The target was a DUF1508 domain-containing protein from Aquimarina, or possibly one domain of it. Its binding site spread across several beta strands and their adjoining loops, mixing charged, polar and nonpolar side chains.

Target sequence: MFYIEKDQNDNYVFHLKSDDKHTIASSKPYSDLSAINKEIDYVAQNTNLDRIYERKTTKNGQFYFNILDQELQTAAASQLYNSKAGLENGIKAAKEFAKQHQIKKVF

Starting minibinder, 85 residues long: MKISFIVDPKDQFKVFQILKENGFLANIGPIPPIPVLVKKDGKTREVKFEKPVNGVTVEPPKDLSEEDAIKLLEEYKIEVEVVEQ

Predicted complex (target, then binder):
């Protein structure tokens, strides 16, 4: 499920979650609700495309992935994983829960 | 313990990525409107935000500290306010 939060200046972020307590990935800020809804729609509709997931390794040897937008720019980034197996399980979870295309506004 | 950085929206995602790349457990989004301690210029004060404020929240791992996160962001010359919860 995609959770949308906003601040006092109407900057929006989404969190792709597997449940109320577990965030898979968090977005960059968007300046309006229409923009972030378009991005959520793109991610949900294209989540089965492996090319929207960019795999990364940190300086400390941990792993994470970015979710790319239609222009192949970073739209969201995952939490850290301690293994490549954890990373791949994280991507599988992102695909499963993004495909449901469910949105909750937390404001 | 958790700390939050109040940062301009243009830098919010960059701060999130920098902290993640250096091993911090980082979360991006508005800081809840609860009483928190704000550190600025070596001074600490308790503040309650009436409305959500943009920020990046971190839990440092065992081998890193709040100061390590602050020093890292100073190297990138990103202005932040530090909030402790």
């Amino acid at each position: 499920m995609f959770y949308i939060e906003k601040d006092q200046n109407d900057n929006y972020v989404f969190h792709l979650k597997s449940d109320d307590k577990h965030t898979i990935a968090s977005s960059k800020p968007y300046s309006d609700l229409s923009a972030i809804n378009k991005e959520i729609d793109y991610v949900a509709q294209n989540t089965n495309l492996d090319r929207i997931y960019e795999r990364k390794t940190t300086k400390n040897g941990q792993f994470y992935f970015n979710i790319l937008d239609q222009e192949l720019q970073t739209a969201a980034a995952s939490q850290l994983y301690n293994s490549k197996a954890g990373l791949e399980n994280g991507i599988k979870a992102a695909k499963e829960f993004a495909k449901q295309h469910q949105i909750k506004k937390v404001f | 313990m958790k700390i939050s950085f109040i940062v301009d929206p243009k830098d919010q995602f960059k701060v999130f990525q920098i902290l993640k790349e250096n091993g911090f457990l980082a979360n991006i989004g508005p800081i809840p409107p609860i009483p928190v301690l704000v550190k600025k210029d070596g001074k600490t004060r308790e503040v309650k935000f009436e409305k959500p404020v943009n920020g990046v929240t971190v839990e440092p791992p065992k081998d890193l500290s709040e100061e390590d996160a602050i020093k890292l962001l100073e190297e990138y010359k990103i202005e932040v306010e530090v909030v402790e919860q």

All structures and binding effects here were computed, and none was tested experimentally. In the starting model, the binder's first helix laid Phe13, Phe16, Lys20 and Glu21 against the target, while its Pro30, Lys51, Pro52 and Asn54 met the target's stretch from Glu5 to Gln8. Each trial mutated the best design so far, the incumbent, and was compared with it.

In trial 1, what Asn54Arg did to predicted binding was weaken it greatly. Asn54, on the binder's fifth strand, had rested against the target's Asp7 and hydrogen-bonded to it. Arginine would seem a natural partner for that acid, but this variant could not be placed reliably on the target, leaving no contacts to explain the loss.

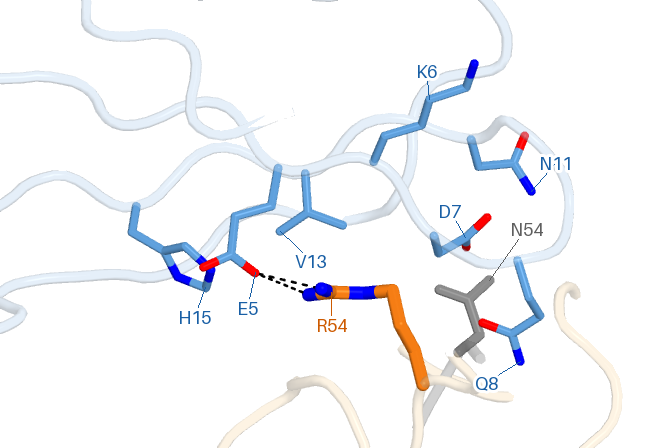
Asn54Arg near the target's Glu5, Asp7 and Val13, with the old side chain in gray, the new one in orange and target residues in blue. In every panel, a dashed line is a polar contact in that particular model; only those that persist from model to model count as bonds in the text.

The computed effect of Gln17Met in trial 2, judged against the incumbent, was about neutral. Gln17, on the first helix, had only brushed the target's Tyr64, Asn66, Thr74 and Ala77. Methionine settled against Tyr64 and Ala77, and the binder's Val53 reached the target's Gln8. The added packing brought no clear benefit, so the starting design stayed.

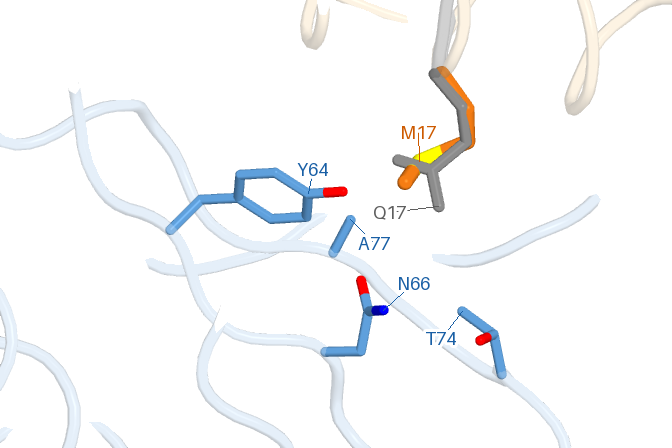
Gln17Met beside the target's Tyr64, Asn66, Thr74 and Ala77.

Asn22Gln, in trial 3, appeared to impair modeled binding severely. Asn22, also on the first helix, had made a backbone hydrogen bond with the target's Asn60. Glutamine keeps the amide and adds just one methylene, yet the variant had no dependable binding mode. The old contact did not explain such sensitivity.

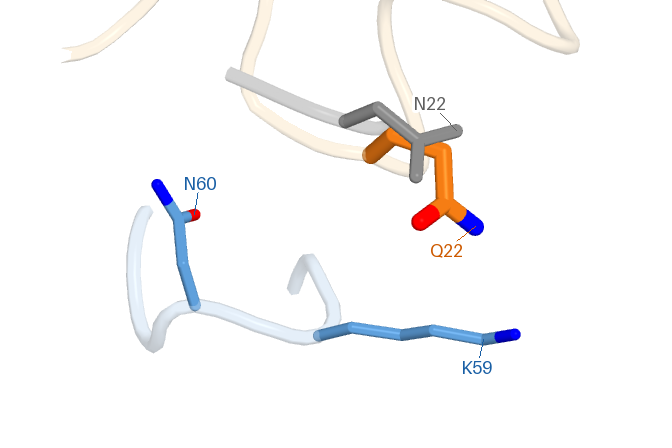
Asn22Gln near the target's Lys59 and Asn60.

Trial 4's Pro30Glu/Glu50Arg variant was expected to bind far less tightly than the incumbent. Pro30, on the second strand, had lain against the target's Glu5, Lys6 and Asp7, whereas the binder's loop residue Glu50 had no lasting contact. A glutamate beside those target acids may have been repelled, though the uncertain structure and paired mutations left the cause open.

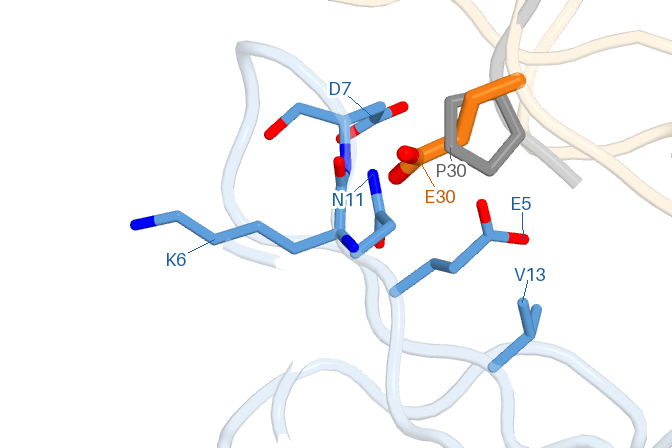
Pro30Glu, overlaid on the earlier design's pose, beside the target's Glu5, Lys6 and Asp7.

What Phe13Leu/Gln17His did in trial 5 was weaken predicted binding. Both positions lay on the first helix, where Phe13 had nestled among the target's Ser27, Lys28, Thr74, Ala76 and Ala77. Leucine may have covered that patch less well than a broad ring, but the variant's placement was unclear and the histidine could also have contributed.

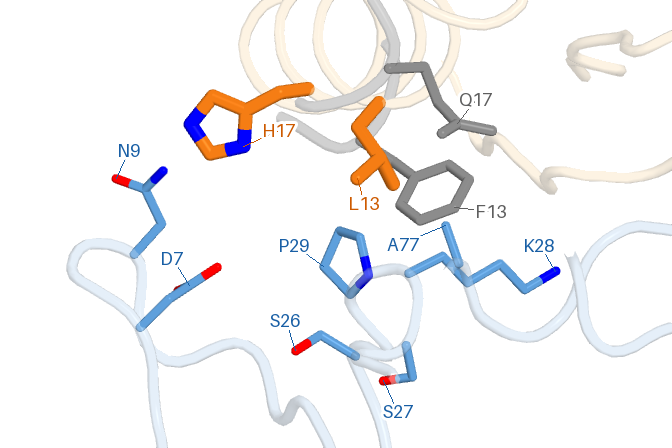
Phe13Leu/Gln17His with the target's Ser27, Lys28, Pro29 and Ala77.

In trial 6, the effect of Lys20His/Asn54Thr on computed binding was a reduction. From the first helix, Lys20 had leaned on the target's Tyr64 and Leu80 and hydrogen-bonded to the Ser78 backbone. The shorter histidine might have missed that backbone, and threonine might have fallen short of the target's Asp7. No trustworthy complex emerged to check either idea.

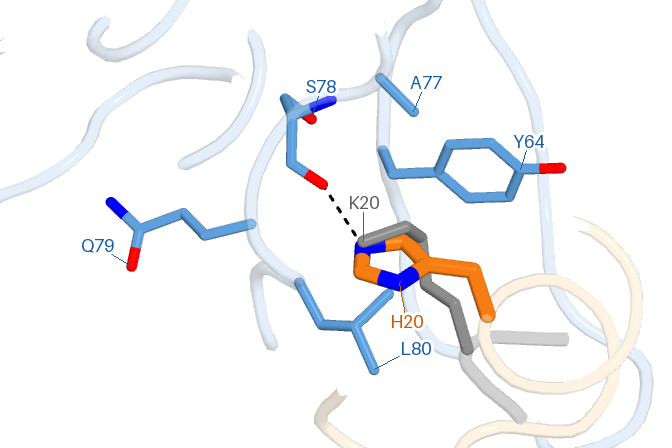
Lys20His near the target's Tyr64, Ser78 and Leu80.

Phe13Met/Ile28Val appeared to impair predicted binding sharply in trial 7. It exchanged the well-packed Phe13 ring for a flexible chain and trimmed Ile28, a second-strand residue that had skimmed the target around Val13, His15 and Ser26. Losing the ring was again a plausible cause, but it was not isolated, and the model could not settle on an orientation.

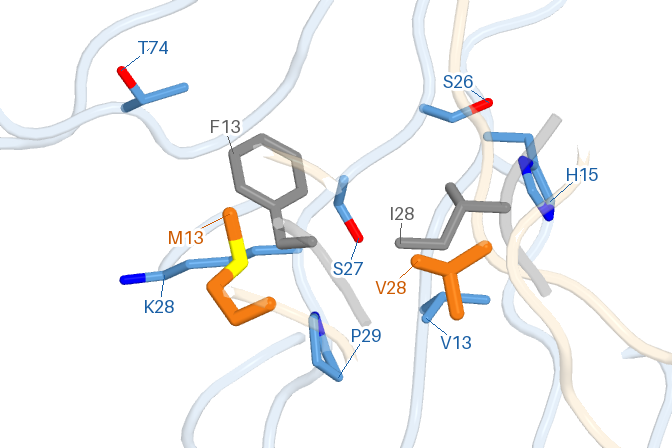
Phe13Met/Ile28Val among the target's Val13, His15, Ser26, Lys28 and Thr74.

The Phe24Tyr/Asn54Arg variant of trial 8 was predicted to bind far more tightly than the incumbent. Where Asn54 had engaged only the target's Asp7, Arg54 formed salt bridges with Glu5 and Asp7, lay against Asp7 and Val13, and hydrogen-bonded to the Asn11 backbone. The binder's Pro52 also met Asp7, while its Pro30 lost touch with Lys6 and Asp7.

A long, positive side chain suited this acidic patch, yet the same arginine had fared badly alone. Its benefit may have depended on Tyr24, but the contacts did not show how: that loop residue merely grazed the target's Leu80, as Phe24 had. Both mutations were carried forward.

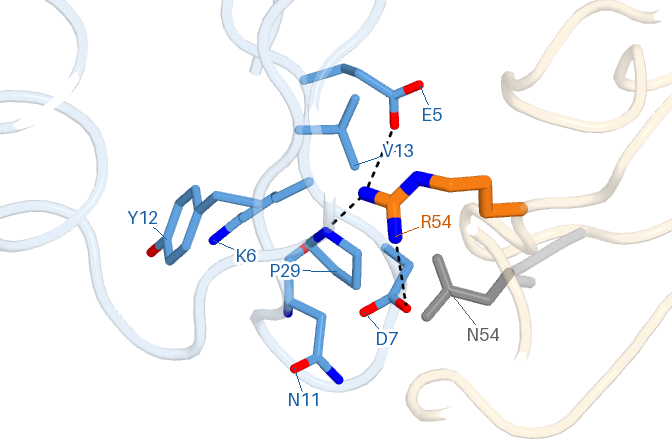
Asn54Arg with the target's Glu5, Asp7, Asn11 and Val13.

In trial 9, what Gln12Tyr/Gln17Phe did to modeled binding was weaken it greatly. On the incumbent's first helix, Gln12 had lightly touched the target's Asp7 and Pro29, and Gln17 now hydrogen-bonded to Asn66. Phenylalanine cannot make that bond, and the added rings may have crowded the interface, although no reliable structure showed this.

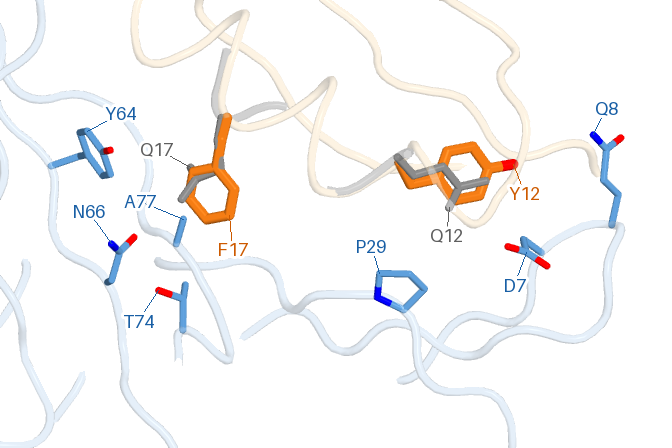
Gln12Tyr/Gln17Phe near the target's Asp7, Pro29, Tyr64 and Asn66.

The predicted effect of Lys20Leu/Ile28Leu in trial 10 was a large reduction in binding. Lys20 had rested on the target's Tyr64 and Leu80, with Ile28 just reaching Glu5, His15 and Ser26. One mutation removed a charge and the other shifted a side-chain branch. Either could have been why the variant lacked a convincing fit.

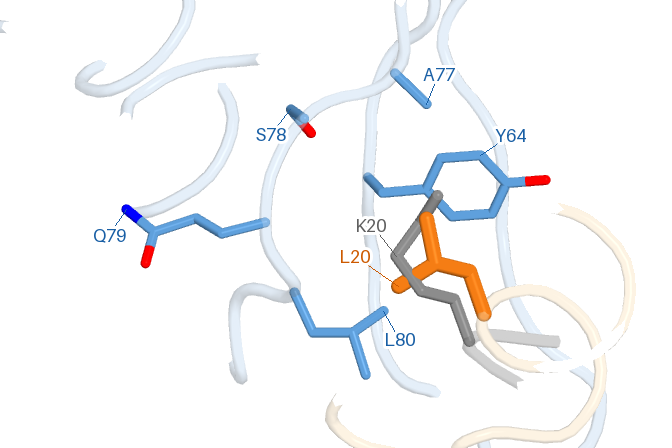
Lys20Leu beside the target's Tyr64, Ala77 and Leu80.

In trial 11, Lys20Leu alone appeared to impair computed binding severely. The binder again had no well-defined position, so this mutation was enough to do the damage. Leucine might seem suited to the target's Tyr64 and Leu80, but the site probably favored lysine's long, unbranched chain and an amino group able to reach backbone oxygen.

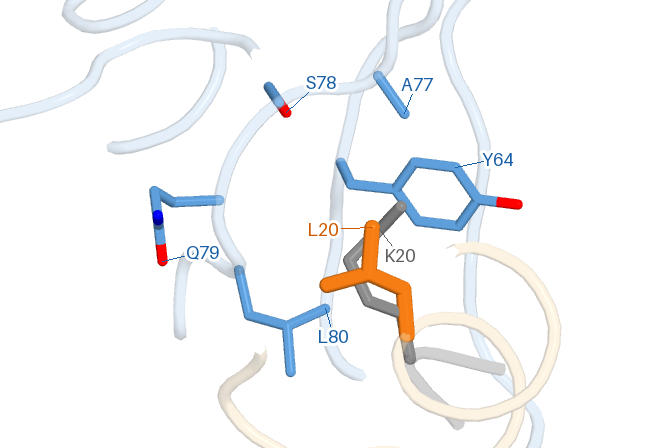
Lys20Leu with the target's Tyr64, Ser78, Gln79 and Leu80.

Trial 12's Leu25Gln variant was expected to bind more tightly than the incumbent. Leu25, in a binder loop, had packed against the target's Leu80. Glutamine kept that contact and added a hydrogen bond to the Leu80 backbone, while the binder's Ile28 closed onto Ser26. Gaining a polar bond without surrendering packing likely explained the improvement, and Gln25 was kept.

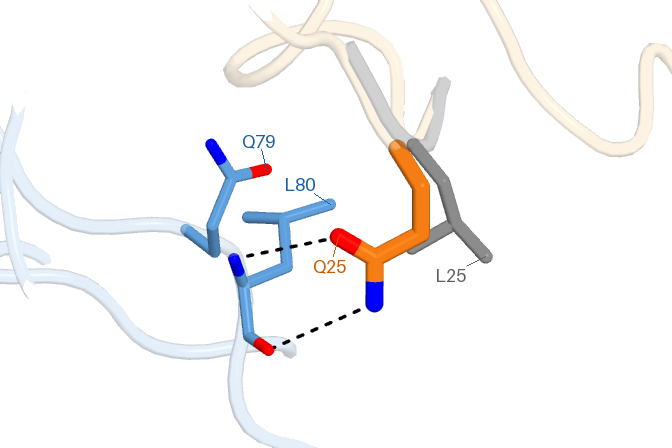
Leu25Gln next to the target's Gln79 and Leu80.

What Phe16Met/Arg54Gln did to predicted binding in trial 13 was weaken it sharply. Phe16, on the first helix, had pressed against the target's Ser26 and Ala77, which methionine scarcely reached. Gln54 still touched the target's Asp7 but lost arginine's salt bridges, backbone hydrogen bond and Val13 contact. Smaller shifts around the binder's Lys20 and Ile28 evidently did not compensate, and either mutation could have been costly.

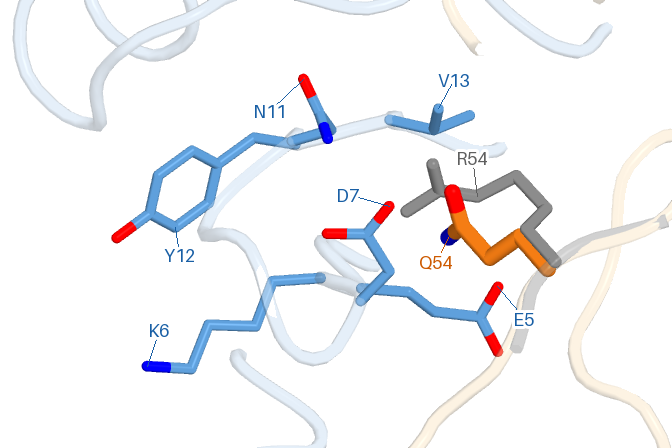
Arg54Gln near the target's Glu5, Asp7, Asn11 and Val13.

In trial 14, the effect of Pro30Leu/Leu64Lys on modeled binding was an improvement. Pro30 by then only grazed the target's Glu5, whereas the longer leucine packed against it. The binder's Arg54 also gained packing with Glu5, and its Pro52 with Gln8. Binder position 64, in a loop, had no persistent target contact before or after. The snugger fit was a plausible explanation, but neither mutation was tested alone, and both joined the incumbent.

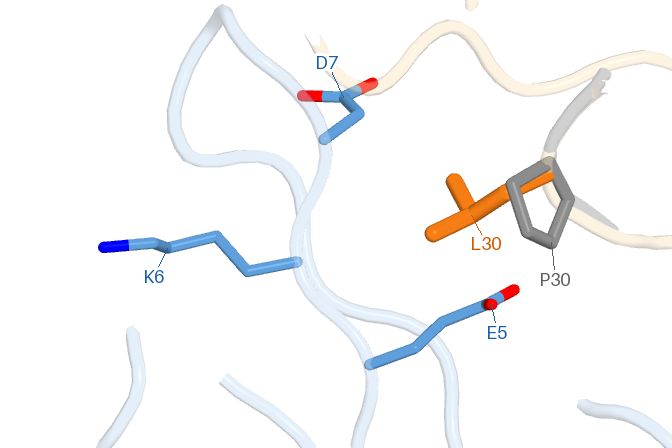
Pro30Leu beside the target's Glu5, Lys6 and Asp7.

Ala26Tyr/Lys51Arg appeared to impair predicted binding greatly in trial 15. Of these binder loop residues, Ala26 had made no regular contact and Lys51 had lain against the target's Gln8. A bulky tyrosine might have distorted its loop, or arginine's broader tip might have fitted poorly, but the complex was too uncertain to say.

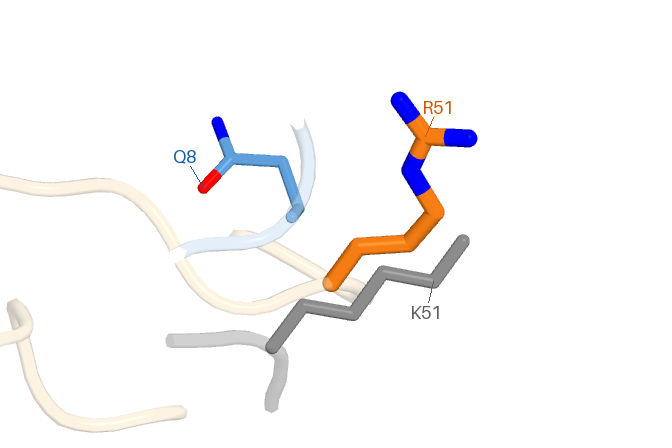
Lys51Arg next to the target's Gln8.

The Ile28Met variant in trial 16 was expected to bind less tightly than the incumbent. Ile28 had sat against the target's His15 and Ser26; methionine kept Ser26 but traded His15 for Val13. The binder's Glu21 gained a backbone hydrogen bond with Lys59, but its Pro9 left Asn11, and its Pro52 lost both Asp7 and the backbone bond to Gln8. Isoleucine, whose branched shape suits strands, may have kept the surfaces better aligned.

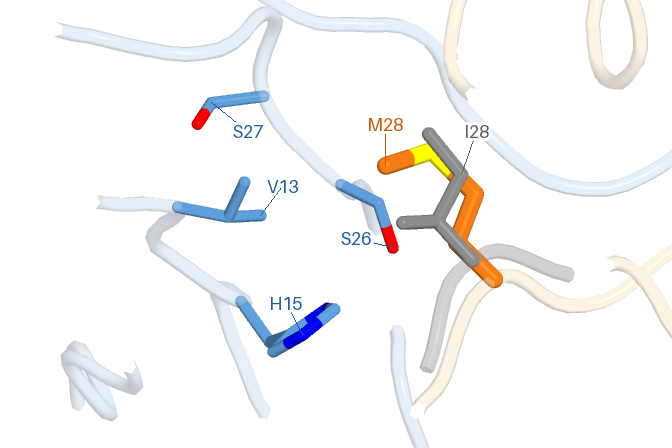
Ile28Met among the target's Val13, His15 and Ser26.

In trial 17, what Phe13Trp did to computed binding was leave it about as it was. Tryptophan covered much the same target patch, exchanging Thr74 for Pro29. The binder's Lys20, Ile28 and Leu30 gained packing, while its Pro9 and Phe16 lost some and Gln17 lost its bond to the target's Asn66. The changes seemed to cancel, and Phe13 stayed.

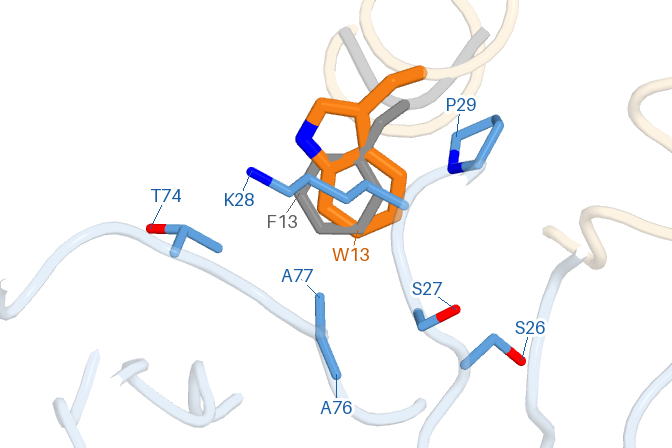
Phe13Trp with the target's Ser27, Lys28, Pro29, Ala76 and Ala77.

The predicted effect of Glu21Ala/Ala26Arg in trial 18 was a steep reduction in binding. Glu21, on the first helix, had both touched and hydrogen-bonded to the target's Tyr64, a bond alanine's methyl cannot make. That loss may have mattered, as may the bulky, charged newcomer at loop position 26. The variant gave no credible arrangement to inspect.

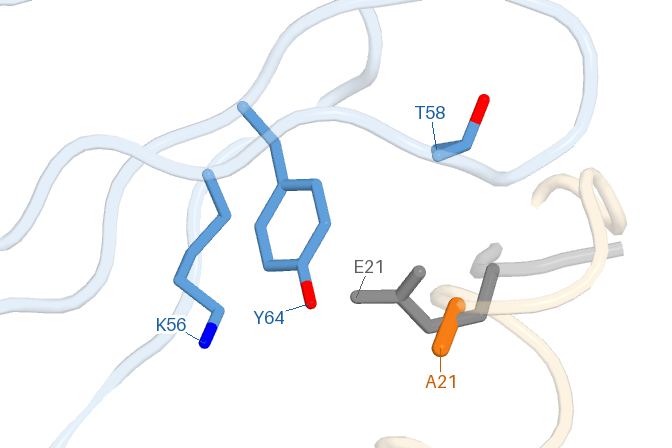
Glu21Ala near the target's Lys56, Thr58 and Tyr64.

The best design overall came from trial 14 and carried Phe24Tyr/Leu25Gln/Pro30Leu/Asn54Arg/Leu64Lys. It had a confidently modeled interface and was predicted to bind far better than the start.

Its sequence: MKISFIVDPKDQFKVFQILKENGYQANIGLIPPIPVLVKKDGKTREVKFEKPVRGVTVEPPKDKSEEDAIKLLEEYKIEVEVVEQ

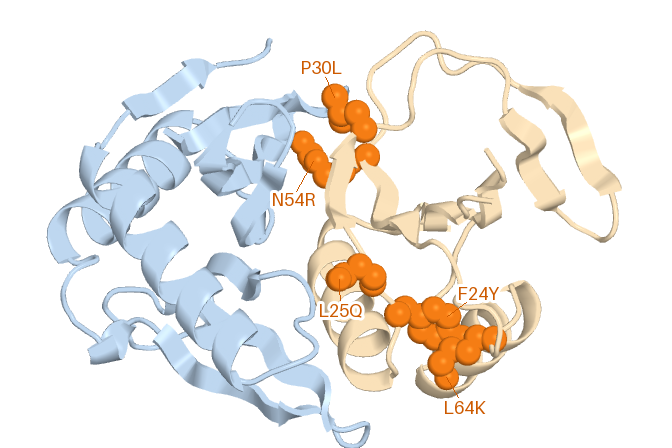
The whole final complex, with the target in pale blue, the binder in pale orange and side chains that differ from the start as orange spheres.

Along the binder's first helix, the predictions favored an aromatic ring at position 13, either phenylalanine or tryptophan, over the target's Ser27, Lys28, Ala76 and Ala77. They also favored Lys20, which lay along the target's Leu80 and reached the Ser78 backbone. The best design kept Phe16 against the target's Ala77 and Glu21 bonded to Tyr64, though neither was changed alone. Position 17 accepted glutamine or methionine.

Beyond the helix, the models favored Gln25 for bonding to the target's Leu80 backbone and branched Ile28 against His15 and Ser26. The acidic patch at the target's Glu5 and Asp7 was best served by the binder's Arg54, provided Tyr24 accompanied it, with Leu30 packing nearby and Pro52 holding the backbone of the target's Gln8.

The clearest things to avoid, by these predictions, were Lys20Leu, Asn22Gln, Ile28Met and Asn54Arg on its own. Nonaromatic residues at position 13, bulky ones at 26 and an acid at 30 were also suspect, although that evidence came only from paired mutations.